Q: A proline flanked by two cysteines sits in a loop of this target, a DUF1858 domain-containing protein from Clostridia. What suits the surface around it?

Target: MKQITGQTMLYELMQGDYNTEAIAEVLSSIGMHCLTCPCALNEAVEDAAMVHGLEPDELVAKLNAAAFSK

Starting minibinder: SKAERKARLLLRLFLEFLGRVLEFVRTHPIPEAEKVLTNLDLFRDVISSQVKSEKIRAYAAREVEEEKARVRAVLEERYRN

Structure prediction before any mutation:
Amino acid sequence: MKQITGQTMLYELMQGDYNTEAIAEVLSSIGMHCLTCPCALNEAVEDAAMVHGLEPDELVAKLNAAAFSK
Amino acid sequence: SKAERKARLLLRLFLEFLGRVLEFVRTHPIPEAEKVLTNLDLFRDVISSQVKSEKIRAYAAREVEEEKARVRAVLEERYRN
């Protein structure tokens, strides 16, 4: 299963064997509700991070920790 | 099961997404509002690839087509004004 990168698109976070529930919880905890935003699904993780004033590498690390959590 | 929990989560996220569509289309610049049509198709495709239930897949496909019709109607009204 692929690691999440800054180039991963937001809709891809809902695919594969990622722990999508944990991913959604991480996003909610930092005020990002982009999985349900009408305009955001086809945007990259790095772009979403920048729009929210977050460091892309830090968001990627949090998403990978969530995606592969049990 | 994990598959059942994921299907319920994706359906919940989908319904929340749908609930935000028309307000977004009414309140955002037209180029951004038009992206909603693509994102509706994309979410339908996510559900089709991740959810095995034919009932849920059919529901999502129907809801996407109905919502796209509503979005197009709103955009057409905005183009005329």

A: Two binder helices meet that loop and a neighboring helical patch. The structures and binding outcomes are all predictions, with no measurements behind them. Each step edits the reference, the best binder so far.

Q: What does E16D+R20V+L42M do?

A: Binder Glu16 and Arg20 touch target Thr36, Arg20 also reaches target Pro38, and Leu42 meets target Tyr11 and Asn42. Predicted affinity decreases. Val20 keeps the proline contact but cannot hydrogen-bond to the threonine, a possible cause.

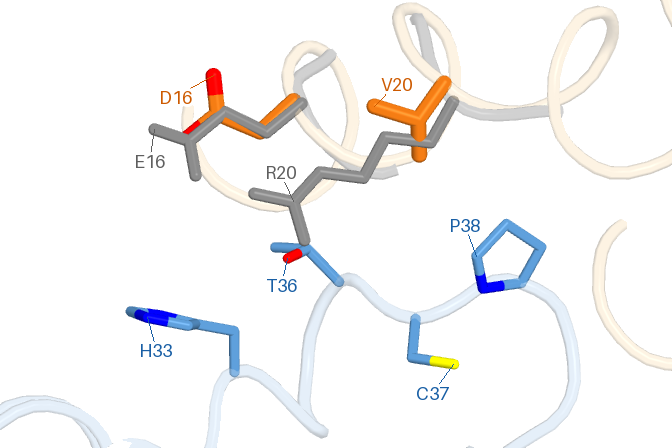
R20V and E16D beside target Thr36 and Pro38, with old side chains gray, new ones orange and the target blue. These views use one predicted model apiece and draw its polar contacts as dashes; the discussion ignores those that don't recur across predictions.

Q: And V21Y+F24L?

A: In the first helix, Val21 grazes target Pro38, while Phe24 covers target Pro38 and Cys39. Computed binding drops sharply. No reliable complex emerges, so crowding by tyrosine or loss of the Phe24 ring is only a guess.

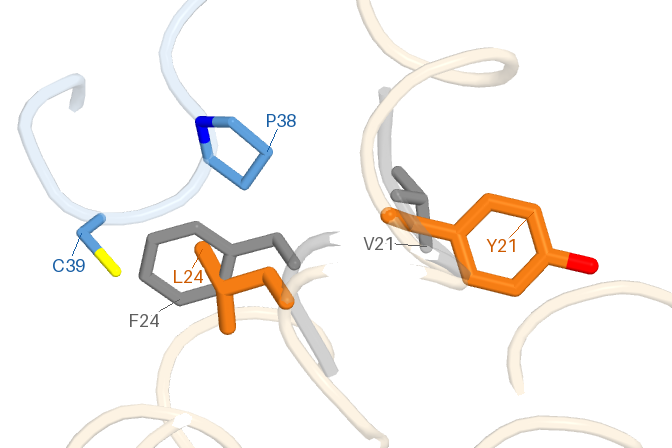
F24L and V21Y near target Pro38 and Cys39.

Q: What about V21A+L42A?

A: Val21 skims target Pro38, and Leu42, in the second helix, rests on target Tyr11 and Asn42. The pair comes out behind. Ala42 only brushes the asparagine, suggesting it is too short to cover this surface.

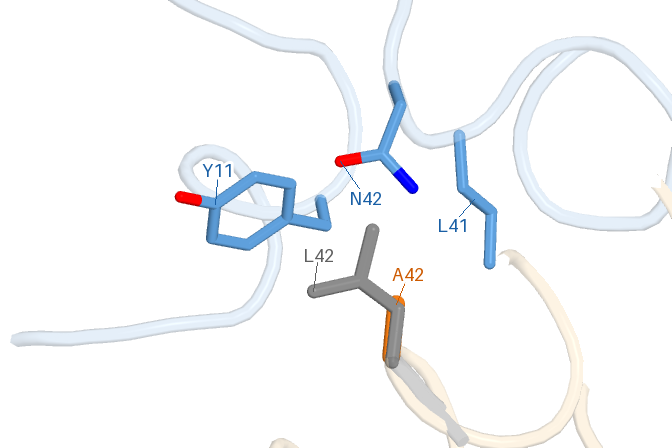
L42A beside target Tyr11, Leu41 and Asn42.

Q: How does L15E+R20N+T38I fare?

A: Only Arg20 has steady contacts, with target Thr36 and Pro38. Predicted affinity increases, making this the reference. Asn20 hydrogen-bonds to the target's Thr36 backbone, Val21 settles onto the proline, and Ile38 grazes target Asn42. A shorter polar residue may fit the loop better, though no edit is isolated.

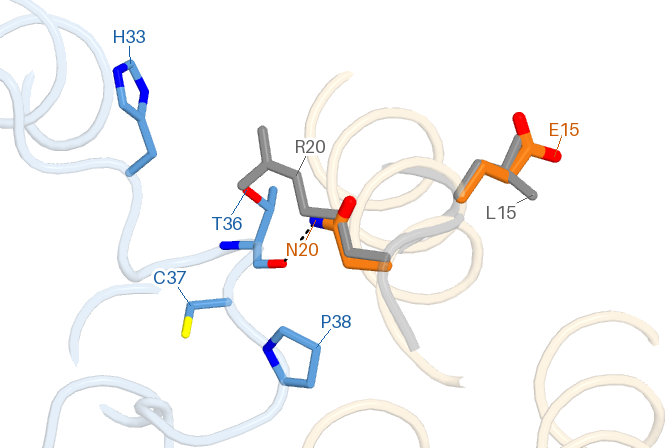
R20N and L15E, with target Thr36 and Pro38.

Q: What happens with L10N+F17R+F24W?

A: Leu10 touches target Met14, Phe17 spans target Thr36, Cys37, Pro38 and Leu41, and Phe24 covers target Pro38 and Cys39. This falls far behind in the prediction, without a dependable binding arrangement. Placing charge in a largely nonpolar site is one plausible cause.

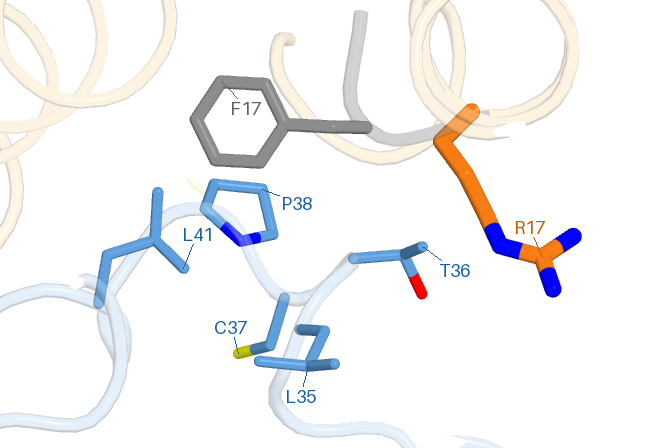
F17R overlaid on the reference pose, near target Thr36, Pro38 and Leu41.

Q: And F24Y+Q50L?

A: Phe24 lies against target Pro38 and Cys39, and Gln50 against target Gln15. The edits are predicted to weaken binding greatly. Both retain their partners, while binder Asn39 slips off target Leu41. The contacts hardly explain so large a loss.

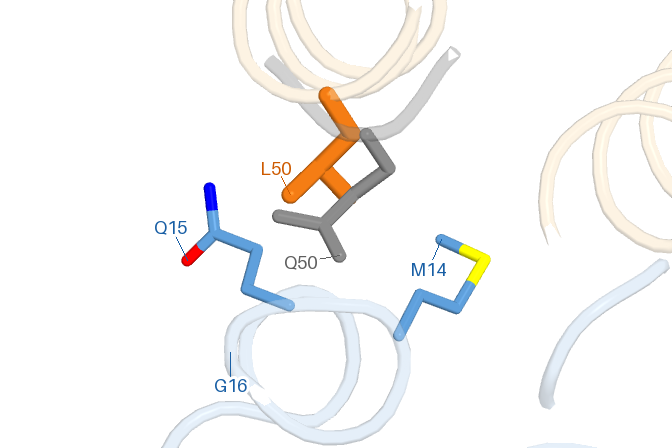
Q50L beside target Gln15.

Q: What does L22P+E23D do?

A: Neither first-helix residue steadily touches the target. Computed binding goes up, and both edits carry forward. They still make no steady contact, but binder Lys35 gains a salt bridge to target Glu43, and Asn39 meets target Cys39. Proline disrupts helices, so an indirect shift is conceivable.

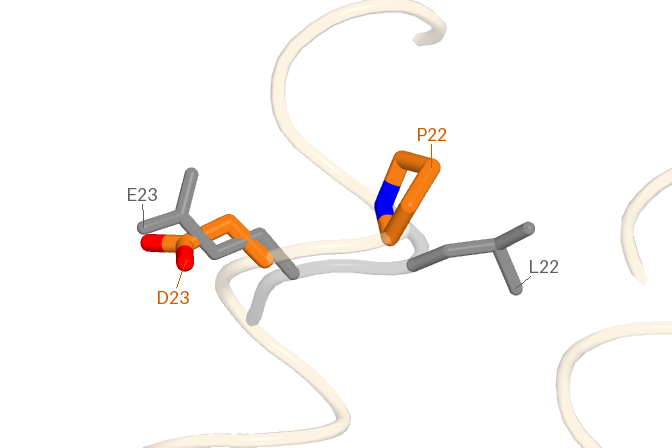
L22P and E23D on the binder.

Q: How about V21L+V36S?

A: These valines, one from each helix, both contact target Pro38. Predicted affinity decreases. Leu21 holds on, but Ser36 scarcely reaches, and the binder's Lys35 salt bridge disappears. Small, polar serine probably covers the proline ring poorly.

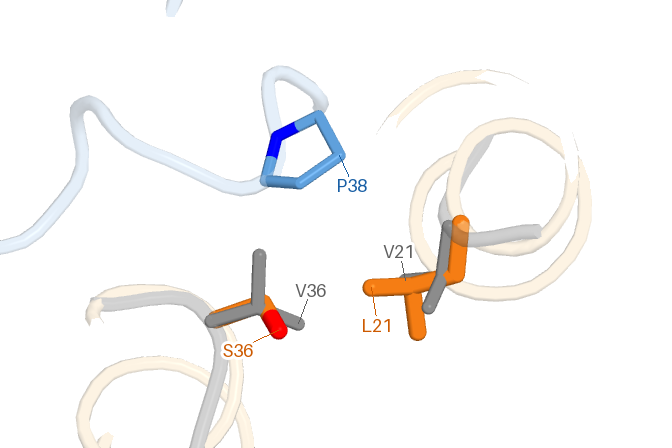
V21L and V36S around target Pro38.

Q: And L10F+F24Y+V46I?

A: Leu10 meets target Met14, Phe24 the proline loop, and Val46 target Tyr11, Met14 and Gln15. Computed binding goes down steeply. Phe10 adds target Thr20, but Ile46 loses target Gln15, and binder Lys6 loses its hydrogen bonds to the target backbone. Added bulk may displace the helices.

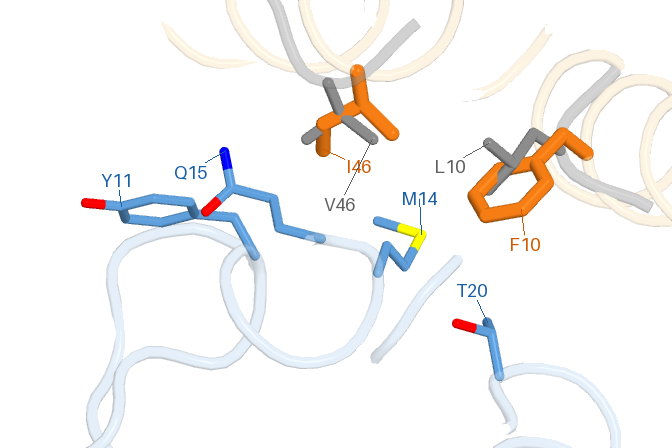
V46I and L10F with target Tyr11, Met14, Gln15 and Thr20.

Q: What comes of L9K+V21S?

A: Leu9 rests on target Thr20 and Glu21, and Val21 on target Pro38. This is predicted to weaken binding. Lys9 keeps only the glutamate and Ser21 hardly reaches the proline, so reduced nonpolar contact is a likely cost.

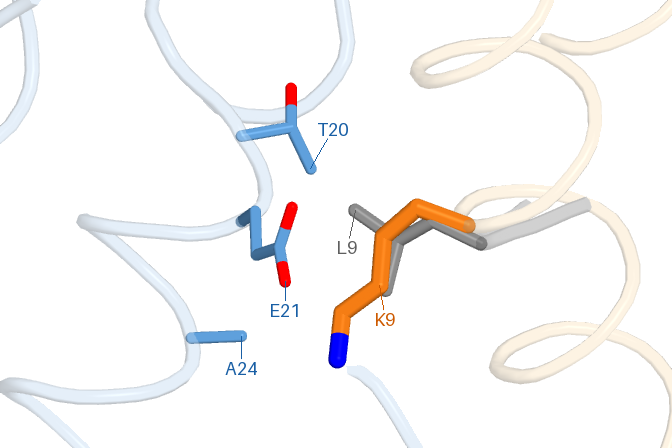
L9K near target Thr20, Glu21 and Ala24.

Q: And L9R+E16L+F43V?

A: Leu9 touches target Thr20 and Glu21, Glu16 target Thr36, and Phe43 target Met14 and Leu41. Predicted affinity falls sharply. Arg9 loses target Thr20, while Val43 leaves the methionine and only grazes the leucine. Valine seems too small to bridge those two hydrophobic side chains, though the other edits may contribute.

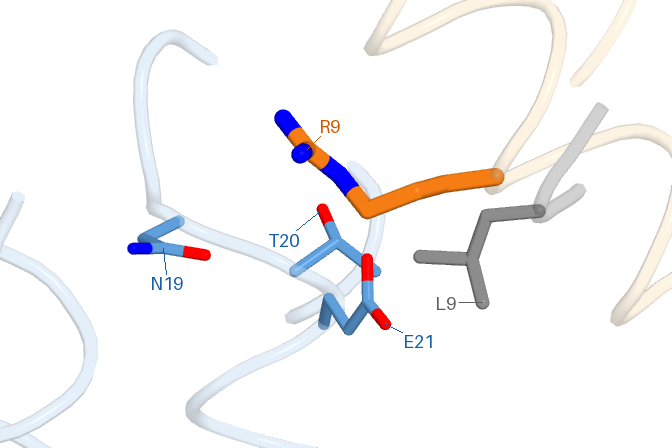
L9R beside target Thr20 and Glu21.

Q: What about K35R+V46Y?

A: Lys35 pairs with target Glu43, and Val46 nestles against target Tyr11, Met14 and Gln15. The variant comes out far behind, with no trustworthy placement on the target. Tyrosine may be too large for the valine's niche.

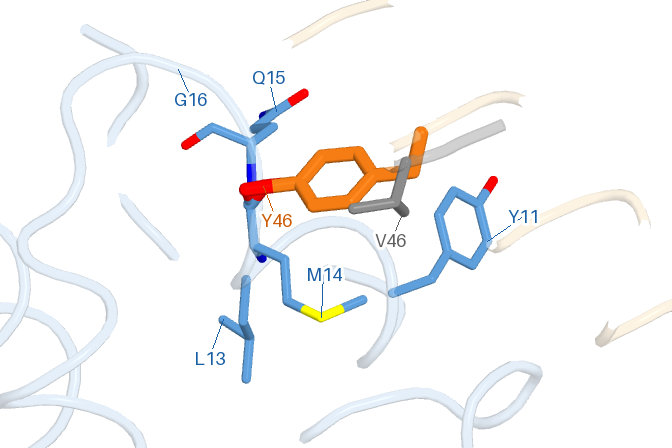
V46Y near target Tyr11, Met14 and Gln15.

Q: How does L13V+E16M compare?

A: Both original residues lean on target Thr36. Computed binding goes down. Met16 stays there, while Val13 switches to target Leu35. Valine's shorter reach or poorer fit to a helix could be responsible.

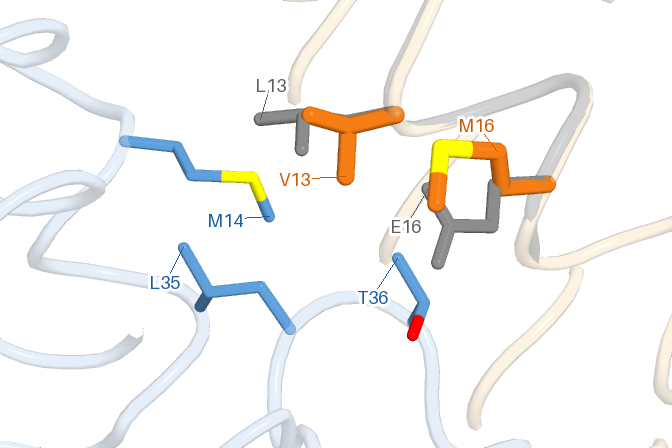
L13V and E16M by target Leu35 and Thr36.

Q: And L9F+E32Q?

A: Leu9 contacts target Thr20 and Glu21, while Glu32 brushes target Cys39. The pair is predicted to strengthen binding and becomes the reference. Phe9 additionally reaches target Ala24, and binder Leu13 adds target Leu35. Gln32 remains peripheral, so the ring's broader cover of the target helix is the likelier, though unproven, explanation.

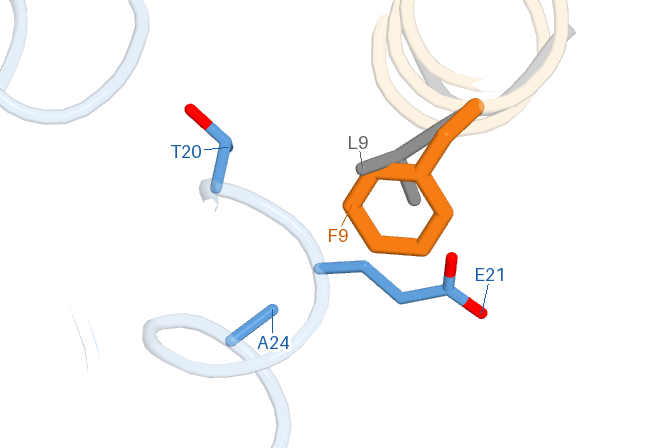
L9F against target Thr20, Glu21 and Ala24.

Q: What does R5A+L10E do?

A: Arg5 forms a salt bridge with target Glu21, and Leu10 touches target Met14. Predicted affinity is about unchanged, so the reference stays. The bridge goes, but Glu10 keeps the methionine contact and hydrogen-bonds to target Thr20, perhaps compensating.

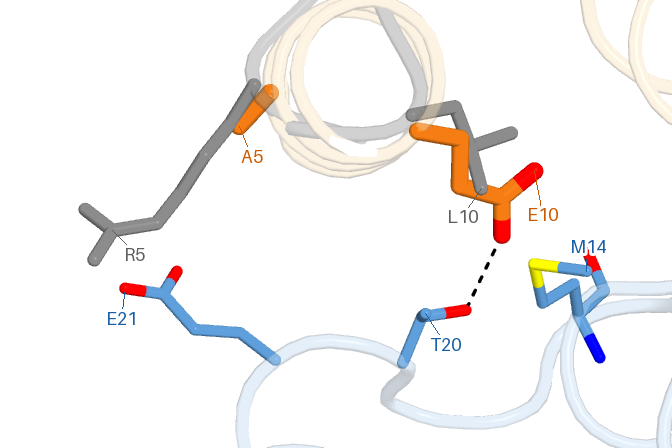
L10E and R5A with target Met14, Thr20 and Glu21.

Q: How about F9I+V21L+V46I?

A: Phe9 covers target Thr20, Glu21 and Ala24, Val21 the proline, and Val46 target Tyr11, Met14 and Gln15. Computed binding drops heavily. Ile9 retains only the glutamate and Ile46 loses the glutamine, suggesting a poorer fit across the helical patch.

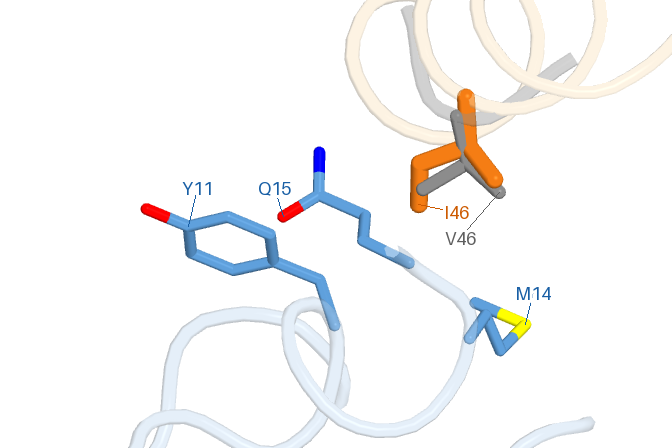
V46I beside target Tyr11, Met14 and Gln15.

Q: And F9K+F43Y?

A: Phe9 spans target Thr20, Glu21 and Ala24, while Phe43 bridges target Met14 and Leu41. This comes out behind in the prediction. Tyr43 adds a hydrogen bond to the target's Leu35 backbone, but Lys9 touches only the glutamate and binder Phe17 leaves target Leu41. Lost packing may outweigh the new bond.

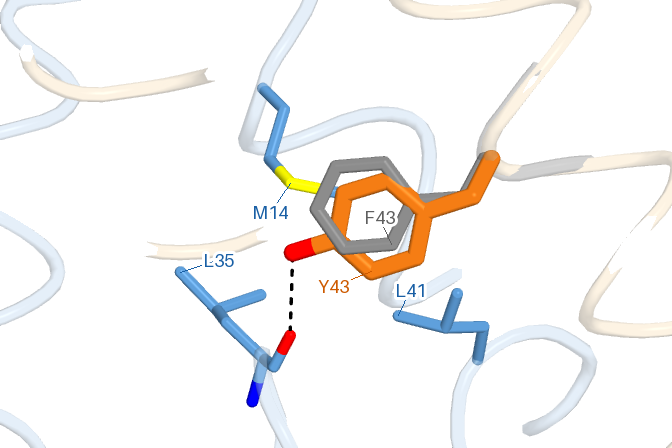
F43Y among target Met14, Leu35 and Leu41.

Q: What happens with R5K+F24Y+V46I?

A: Arg5 pairs with target Glu21, Phe24 covers the proline loop, and Val46 meets target Tyr11, Met14 and Gln15. Predicted affinity decreases. Lys5 and Tyr24 preserve their contacts, but Ile46 again loses the glutamine. Its extra carbon may fit badly, although the tyrosine hydroxyl could also cost something.

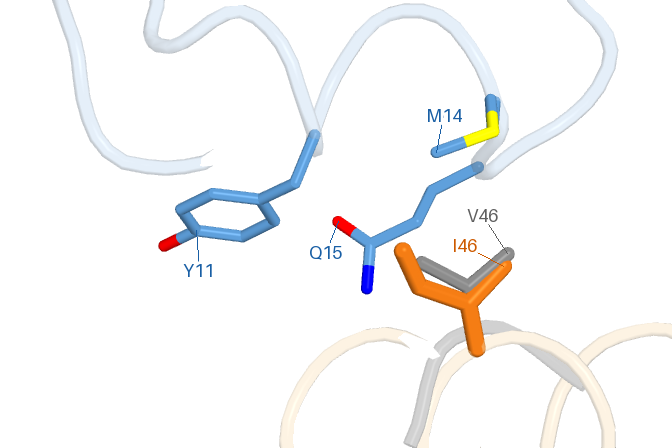
V46I with target Tyr11, Met14 and Gln15.

Q: And L13R+E16F+L42M?

A: Leu13 touches target Leu35 and Thr36, Glu16 that same threonine, and Leu42 target Tyr11, Leu41 and Asn42. The set is predicted to weaken binding greatly. Arg13 and Met42 each lose a target leucine, which suggests that those hydrophobic contacts matter.

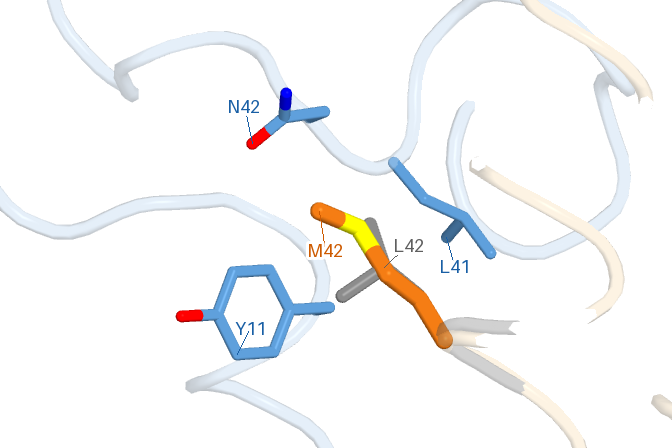
L42M beside target Tyr11, Leu41 and Asn42.

Q: Which design is best overall?

A: The one combining L15E+R20N+T38I, L22P+E23D and L9F+E32Q. It comes out far ahead of the start, with a confidently predicted interface.

Final sequence: SKAERKARFLLRLFEEFLGNVPDFVRTHPIPQAEKVLINLDLFRDVISSQVKSEKIRAYAAREVEEEKARVRAVLEERYRN

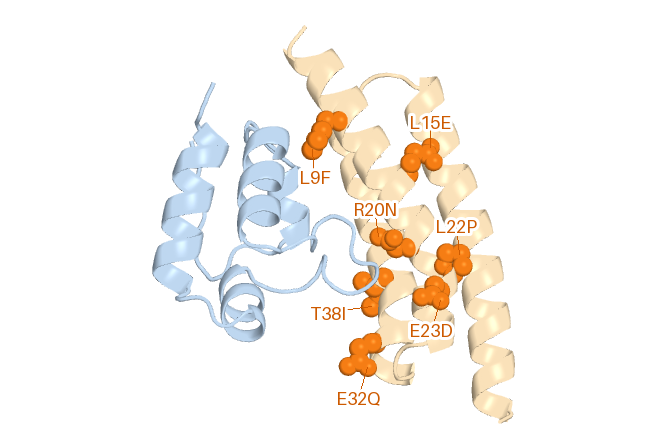
The final complex, with the target pale blue, the binder pale orange and side chains changed from the start as orange spheres.

Q: So what does this target want from a binder?

A: The predictions favor nonpolar cover around target Pro38, supplied by binder Phe17, Val21, Phe24 and Val36. Polar groups border it: binder Asn20 and Asn39 hydrogen-bond to the loop's backbone, and Lys35 pairs with target Glu43.

Toward the helical patch, they favor binder Phe9 reaching target Ala24, Phe43 bridging target Met14 and Leu41, leucines at binder positions 13 and 42, and a compact Val46. Binder Lys6 adds hydrogen bonds to the target backbone.

They disfavor variants with positive charge at binder positions 9, 13 or 17, smaller side chains at 21, 36, 42 or 43, larger ones at 46, or replacements for Phe24. Because the edits always come in groups, each single-position preference remains an inference.